The target is the thiol:disulfide interchange protein DsbD N-terminal domain-containing protein from a Gemmatimonadota bacterium.

Target sequence: MRLIAALLLVATAACQGPGGRAGGAGRAPLVVFEAGPPLRLMAAPGVRINARLKPALELDGGMVLRFDSPYLTADSAYFAAPPTAALPSGPRRGTLRVSVCPSGERLCRSLEMTVAW

Starting minibinder sequence: QKFTFLDFSFDDEELIEFIERILRYYHNHKGGTRRVAYSLLETLKKNGYPNYERVKKRMLRILEEIEEESR

Here is the predicted structure of the unmutated complex.
């Protein structure tokens, strides 16, 4: 399966901003999901993951996993180490929601993407 | 390991920088950095990333630099 097709299945239809980066300056990959174990989220350089709104993966079937880490920035607002979630038995597909906060920007924004593994 | 990039960017330089952050995280904390590098390459190739060969070349150079720093 092509990476472009996987991205189109999930992120670009639901919560992505305008067009691809070929037409716009400065749009960067924001987060990578690692299928684990454990499940893990890693933010791009210059991007923080909001620790006050923990990332959530809603699995097919309705179970919701929360990603967490005890290692936070000094203000406790962001993760300082990649947050993780336990890998459950059952469905290996779901909708991931992550609040990301680019450095130098005051506001965070929500990413939403279907992931499967 | 299977990786999925959220909000997948077509900006090669920003992707390369992100890949370096991932490799250095594994190098410093988990080990298995070379295995992670090739897993990321597999993901990019299977998904048809447009500039795969350019990113591959840059990522392998980064991996060599990381390994040399460690001796």
């Amino acid at each position: 399966m092509r990476l472009i097709a996987a991205l189109l299945l999930v992120a670009t239809a639901a919560c992505q901003g305008p067009g691809g980066r070929a037409g716009g300056a400065g749009r960067a990959p924001l987060v990578v999901f690692e299928a684990g174990p454990p499940l893990r989220l890693m933010a791009a350089p210059g991007v923080r993951i909001n620790a006050r709104l923990k990332p959530a993966l809603e699995l097919d079937g309705g179970m919701v996993l929360r990603f967490d880490s005890p290692y936070l920035t000094a203000d406790s607002a962001y993760f300082a180490a990649p947050p993780t979630a336990a890998l459950p038995s059952g469905p290996r597909r779901g909708t991931l929601r992550v609040s990301v906060c680019p450095s130098g920007e005051r506001l965070c924004r929500s990413l939403e993407m279907t992931v499967a593994w | 390991q299977k990786f999925t990039f959220l909000d997948f960017s077509f900006d090669d330089e920003e992707l390369i920088e992100f890949i370096e952050r991932i490799l250095r995280y594994y190098h410093n904390h988990k080990g298995g950095t070379r295995r992670v590098a090739y897993s990321l390459l597999e993901t990019l190739k299977k998904n048809g990333y447009p500039n795969y060969e350019r990113v591959k070349k840059r990522m392998l150079r980064i991996l060599e630099e990381i390994e040399e720093e460690s001796r």

All structures and effects on binding described here are computed predictions, best read as informed estimates rather than measurements.

The first mutant is Lys2Glu/Leu15Met/Ile22Pro. Following these substitutions, predicted binding to the target is reduced. Neither the mutant nor its parent, the starting design, can be placed reliably on the target, so contacts offer no explanation. Proline may disturb the binder's first helix, but its effect is not isolated. The starting design remains the parent.

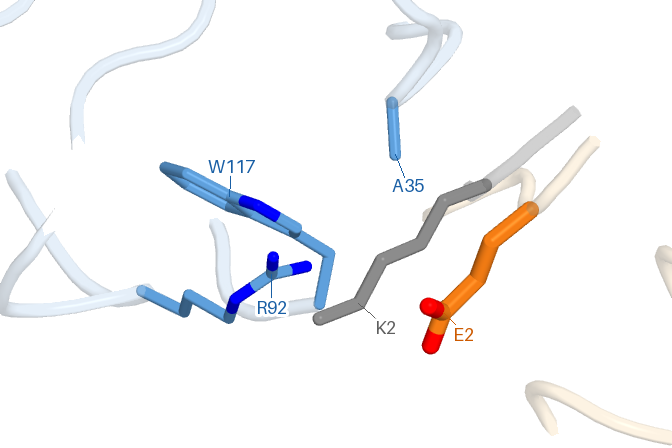
Lys2Glu near target Ala35, Arg92 and Trp117, with the parent overlaid on the mutant's pose (old side chain gray, new side chain orange, target residues blue). Each close-up shows one of several predicted models, with close polar atoms joined by dashes; a bond that most other predictions lack is treated as absent in the text.

The predicted consequence of Phe10Asp/Asn47Gln is greatly strengthened binding. The binder now adopts a defined position, with Asp10, in a loop, grazing target Gly26 and Arg27, and Gln47, in the second helix, grazing target Met113. An acidic side chain may suit the arginine's neighborhood, but such light contacts hardly explain the gain. Both substitutions are carried forward.

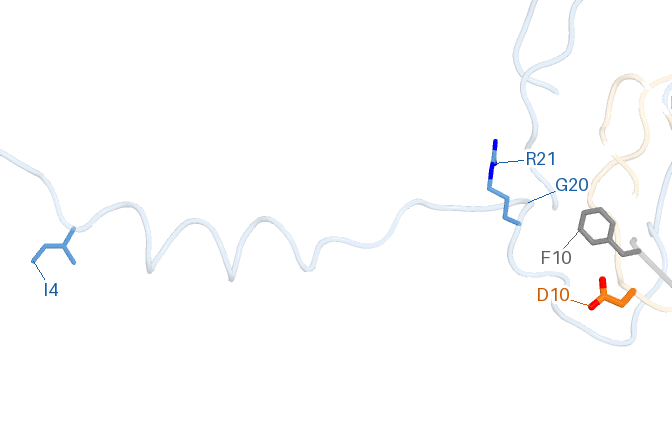
Phe10Asp, shown with target Ile4, Gly20 and Arg21.

For Gln1Glu/Leu6Glu/Phe18Val, the computed change in binding is a large decrease. In the parent, Gln1 only brushes target Glu34, but Leu6, in the loop, rests against target Leu96, Leu111 and Met113, and Phe18, in the first helix, nestles between target segments Pro29 to Val32 and Met42 to Pro45. The mutant has no dependable placement, plausibly because it puts a charge in one hydrophobic patch and underfills the other. It is discarded.

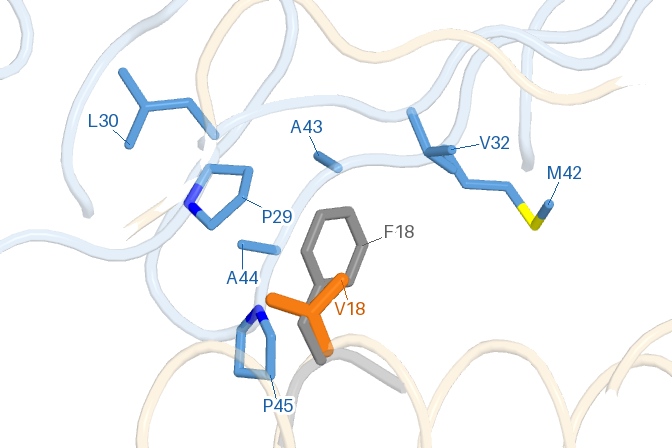
Phe18Val overlaid on the parent's pose, among target Pro29, Val32, Met42 and Pro45.

With Leu6Ile in place, the binder is predicted to underperform the parent. Isoleucine keeps leucine's hydrophobic partners and its backbone hydrogen bond to target Val31, adding side-chain contact with that valine and a backbone bond to target Leu30. Elsewhere, binder Lys2 loses contact with target Trp117. The local contacts do not account for the decline, and Leu6 stays.

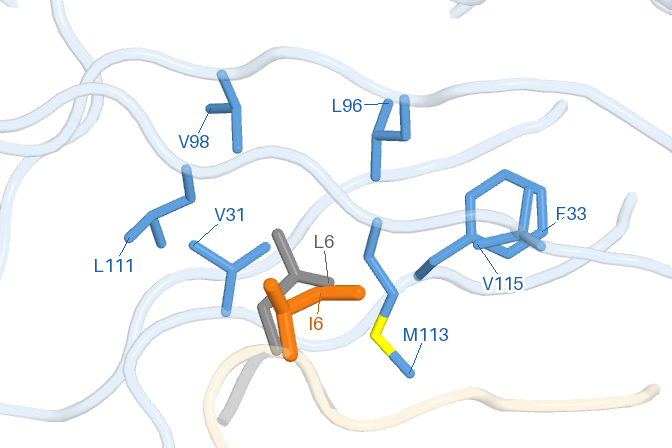
Leu6Ile beside target Val31, Leu96, Leu111 and Met113.

Following Phe8Leu/Asp11Asn/Glu68Arg, modelled binding is greatly enhanced. In the binder's loop, Leu8 touches target Pro29 more lightly than phenylalanine does, and Asn11 gives up a faint contact with target Gly26. Position 68, in the third helix, has no lasting target contact in either form. Binder Ser9 also loses a backbone bond to target Arg27, and binder Phe18 its contact with target Leu30. These losses leave the gain unexplained. The triple mutant becomes the parent.

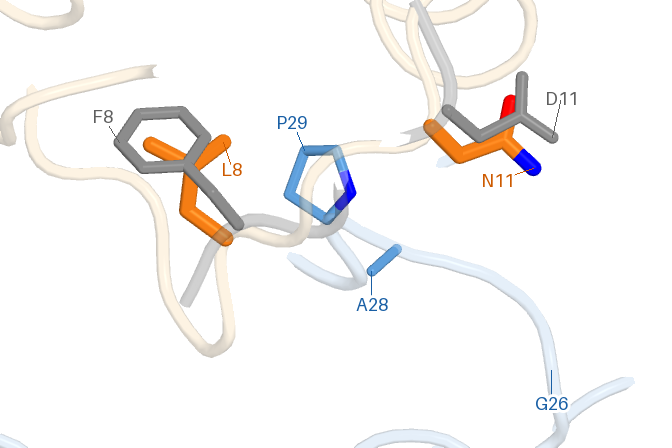
Phe8Leu/Asp11Asn near target Gly26, Ala28 and Pro29.

The expected consequence of Phe5Leu/Ile22Ser/Tyr26Asn is severely weakened binding. In the parent, Phe5 in the strand and Ile22 in the first helix both lie against target Val32. Ile22 also meets target Met42, and binder Tyr26 hydrogen-bonds to target Glu34. Shortening all three side chains probably removes too much of this surface, and no reliable complex emerges. The parent is retained.

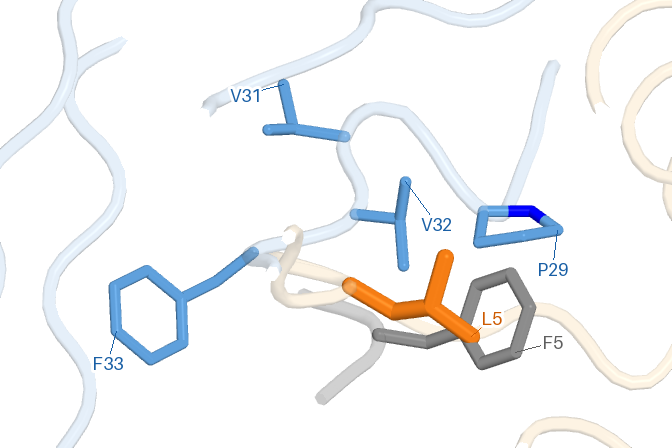
Phe5Leu overlaid on the parent's pose, with target Pro29, Val31, Val32 and Phe33.

For Arg21Tyr, the predicted change in binding is an increase. Arginine at this position in the first helix contacts only target Pro45, whereas tyrosine covers target Met42 as well. A flat aromatic ring likely fits these nonpolar side chains better than a flexible, charged one does. Because the substitution is made alone, the gain can be assigned to it, and Tyr21 joins the parent.

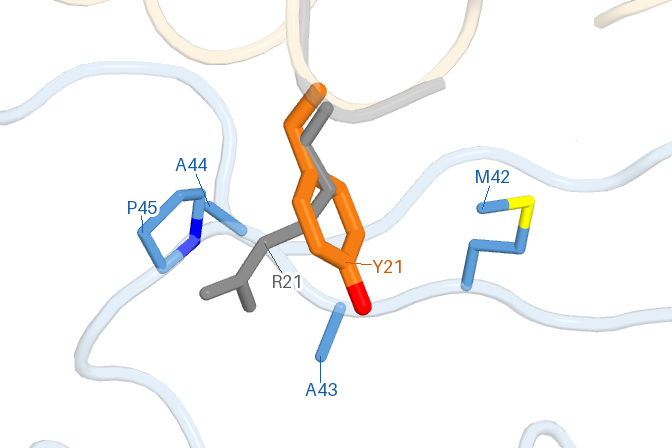
Arg21Tyr alongside target Met42, Ala43, Ala44 and Pro45.

With Thr4Asp/Tyr21Arg in place, the binder is predicted to fall far short of the parent. The parent's Thr4 pairs its strand backbone with target Phe33 and sits against target Phe33, Met113 and Val115, while its Tyr21 covers target Met42 and Pro45. The mutant finds no convincing position and is dropped. Restoring Arg21 alone would recreate the previous parent, which does dock, so Asp4 is implicated, presumably because a carboxylate is poorly suited to nonpolar surroundings.

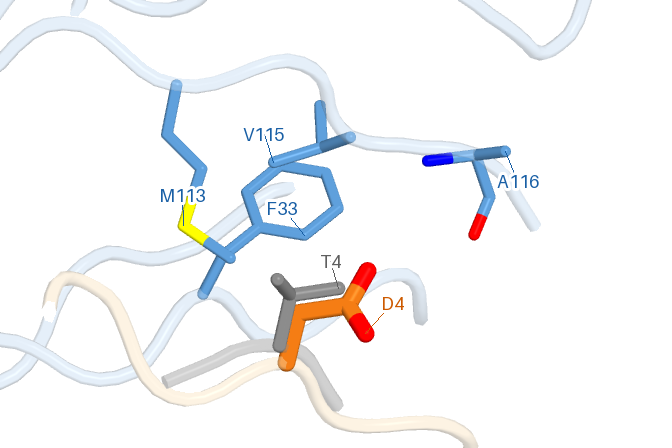
Thr4Asp with target Phe33, Met113, Val115 and Ala116.

Following Gln1Met/Glu14Ala, predicted binding is essentially unaltered. Either residue at binder position 1 merely skims target Glu34. In the first helix, Ala14 keeps contact with target Ala28 but loses glutamate's hydrogen bond to that residue's backbone and its salt bridge to target Arg27. Binder Asp7 now pairs with that arginine, which may compensate. Neither substitution is adopted.

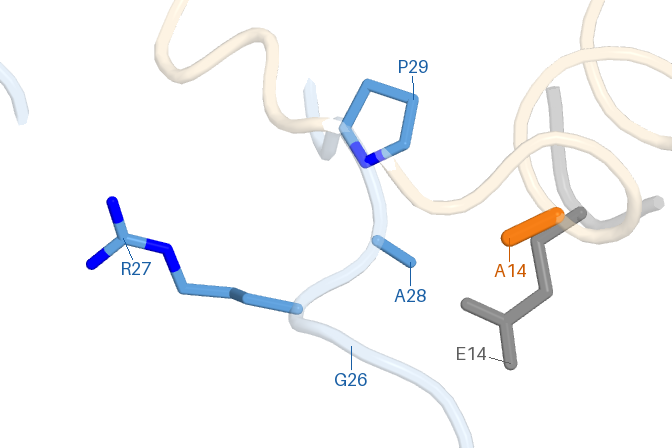
Glu14Ala next to target Gly26, Arg27, Ala28 and Pro29.

The computed consequence of Phe5Leu/Glu14Gly/Ile22Thr is much weaker binding. The parent uses Phe5 against target Pro29 and Val32, Glu14 against target Arg27 and Ala28, and Ile22 against target Val32, whereas the mutant cannot be positioned with confidence. Reduced hydrophobic cover and a helix loosened by glycine could both contribute. The parent stands.

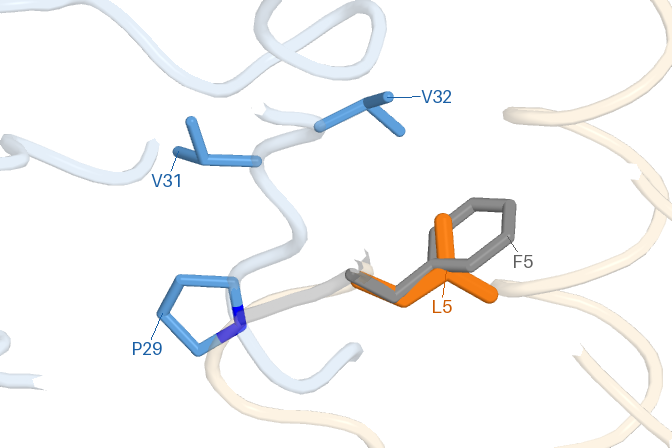
Phe5Leu near target Pro29, Val31 and Val32.

For Phe5Leu/Glu14Asp, the modelled change in binding is a steep decrease. Binder Leu5 reaches target Val32 but no longer Pro29. Binder Asp14 touches target Ala28 without glutamate's salt bridge or hydrogen bond, and binder Leu6 loses target Leu111. Since alanine is tolerated at position 14, suspicion falls on the missing ring at position 5, although aspartate, a poor helix former, may carry its own cost. The mutant is set aside.

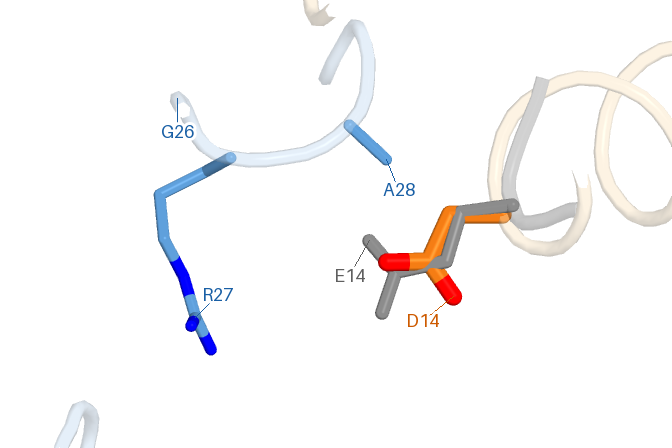
Glu14Asp beside target Gly26, Arg27 and Ala28.

With Leu6Ile introduced into the current background, the binder is expected to roughly match the parent. Ile6 again adds side-chain contact with target Val31, but here loses the backbone bond to target Leu30. Binder Ser9 gains contact with target Gly26, while binder Asp7 loses target Leu111. A substitution that is unfavorable in one background can thus be neutral in another. The parent keeps Leu6.

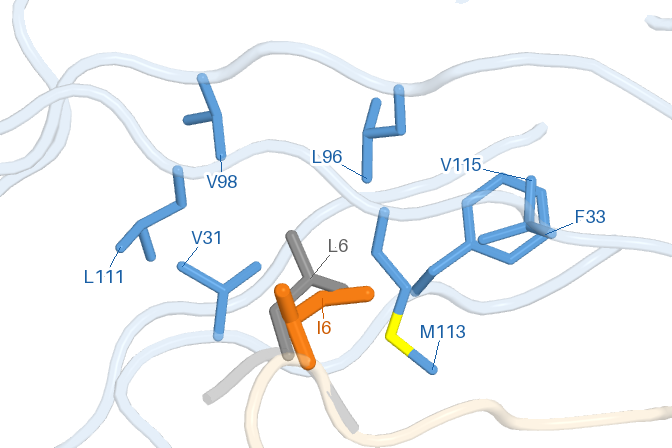
Leu6Ile among target Val31, Phe33, Leu96, Leu111 and Met113.

Following Leu6Phe/Leu8Tyr, computed binding is sharply reduced. Binder Phe6 gains side-chain contacts with target Val31, Phe33 and Val115 but loses target Leu111 and the backbone bond to target Leu30. Binder Thr4 loses target Met113 and Val115, suggesting that the ring crowds out its neighbor. Binder Tyr8 trades contact with target Pro29 for a backbone bond to target Arg27. New hydrogen bonds to target Ala116 and Arg40 apparently do not compensate, and the parent is unchanged.

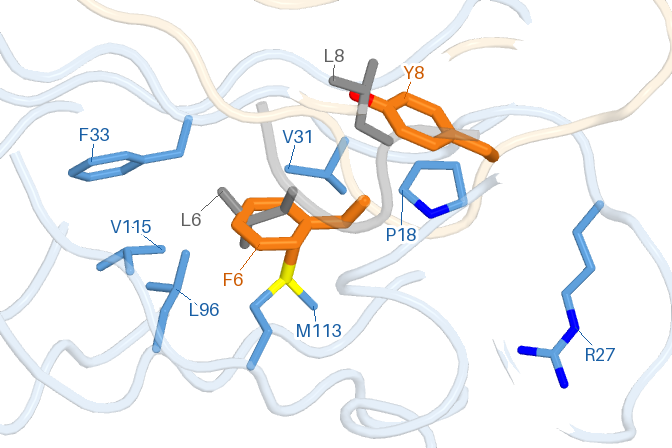
Leu6Phe/Leu8Tyr with target Arg27, Val31, Phe33, Met113 and Val115.

The predicted consequence of Leu6Val/Asp7Tyr/Glu14Ile is greatly weakened binding. The binder's smaller Val6 keeps its backbone bonds but no longer reaches target Leu96. In the same loop, Tyr7 replaces a salt bridge to target Arg109 with scattered, glancing contacts. Binder Ile14 still meets target Ala28 but lacks glutamate's polar interactions. Removing both acidic residues may be costly near target Arg27 and Arg109, though no single cause is isolated. None of the three is kept.

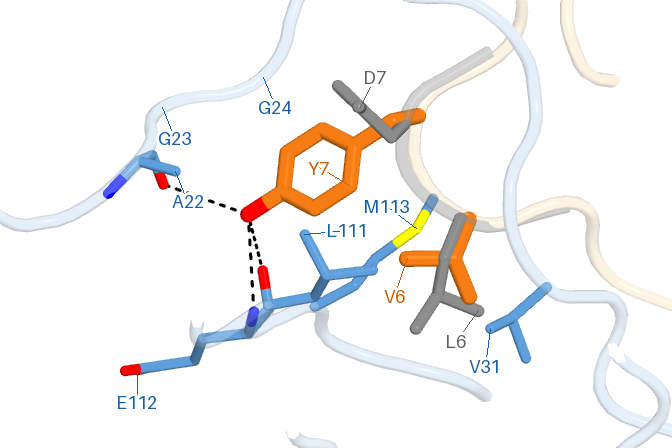
Leu6Val/Asp7Tyr near target Ala22, Gly24, Val31, Leu111 and Met113.

For Phe5Tyr/Glu14Gly, the expected change in binding is a large decrease. Binder Tyr5 retains contact with target Pro29 and Val32, while binder Gly14 loses the salt bridge and hydrogen bond and scarcely reaches target Ala28. The added hydroxyl may be unwelcome at a nonpolar site, or glycine may destabilize the helix; this pair cannot distinguish the two. The parent is retained.

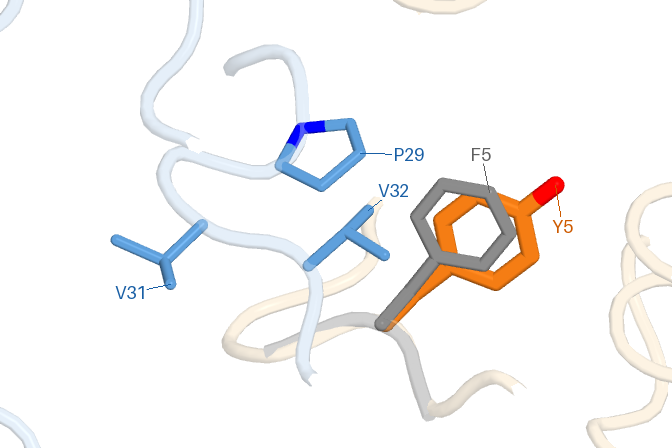
Phe5Tyr beside target Pro29, Val31 and Val32.

With Leu6Ile/Ser9Gly in place, the binder is predicted to outperform the parent. Ile6 makes the same contacts as it does alone in this background. Binder Gly9 gives up serine's hydrogen bond to the backbone of target Arg27, and binder Asp10 forms a backbone bond there instead, while binder Asp7 releases target Arg109 and Leu111. Since Leu6Ile alone is neutral in this parent, the gain points to Gly9, at least alongside Ile6, perhaps because its flexibility lets the loop settle differently. Both substitutions are kept.

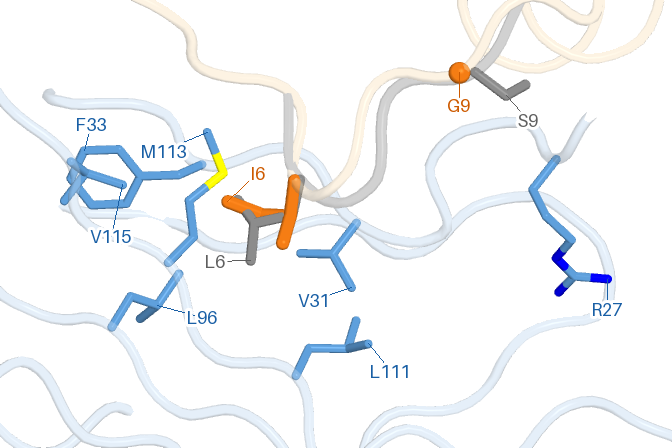
Leu6Ile/Ser9Gly with target Arg27, Val31, Leu96, Leu111 and Met113.

This mutant is the best design overall, with a confidently modelled interface and far better predicted binding than the starting design. It carries Leu6Ile/Phe8Leu/Ser9Gly/Phe10Asp/Asp11Asn/Arg21Tyr/Asn47Gln/Glu68Arg.

Final sequence: QKFTFIDLGDNDEELIEFIEYILRYYHNHKGGTRRVAYSLLETLKKQGYPNYERVKKRMLRILEEIERESR

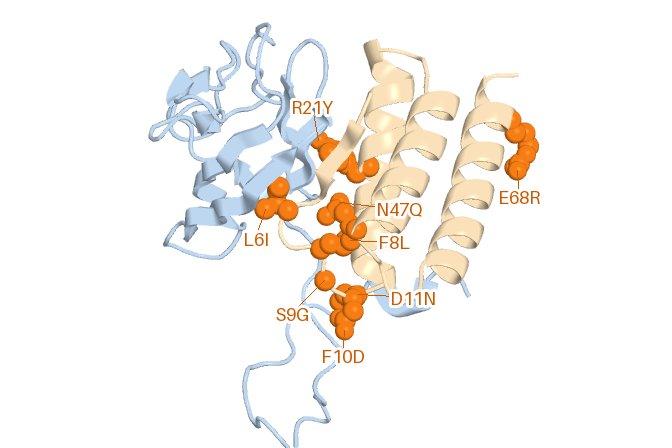
The whole final complex, with the target pale blue, the binder pale orange and side chains that differ from the start as orange spheres.

The predictions favor a binder that pairs its backbone with an exposed target strand and covers the hydrophobic surfaces on either side. Binder Lys2, Thr4 and Ile6 make the backbone bonds, to target Ala35, Phe33 and Val31 respectively. On one side, a small, uncharged threonine at position 4 and leucine or isoleucine at position 6 suit the patch around target Met113. On the other, binder Phe5, Phe18 and Ile22 gather around target Val32, with Phe18 also spanning target Pro29 and Met42 to Pro45. Tyrosine at position 21 extends this cover over target Met42 and Pro45.

At the edges, the favored design has hydrogen bonds from binder Gln1 and Tyr26 to target Glu34, and a loop containing Gly9 whose Asp10 and Asn11 bond to the target backbone at Arg27 and Gly26. Individual salt bridges appear dispensable. Although the evidence comes mostly from combined substitutions, the predictions argue against acidic residues at binder positions 4 and 6, an aromatic ring at 6, smaller side chains at 5, 18 and 22, and glycine or proline within the first helix.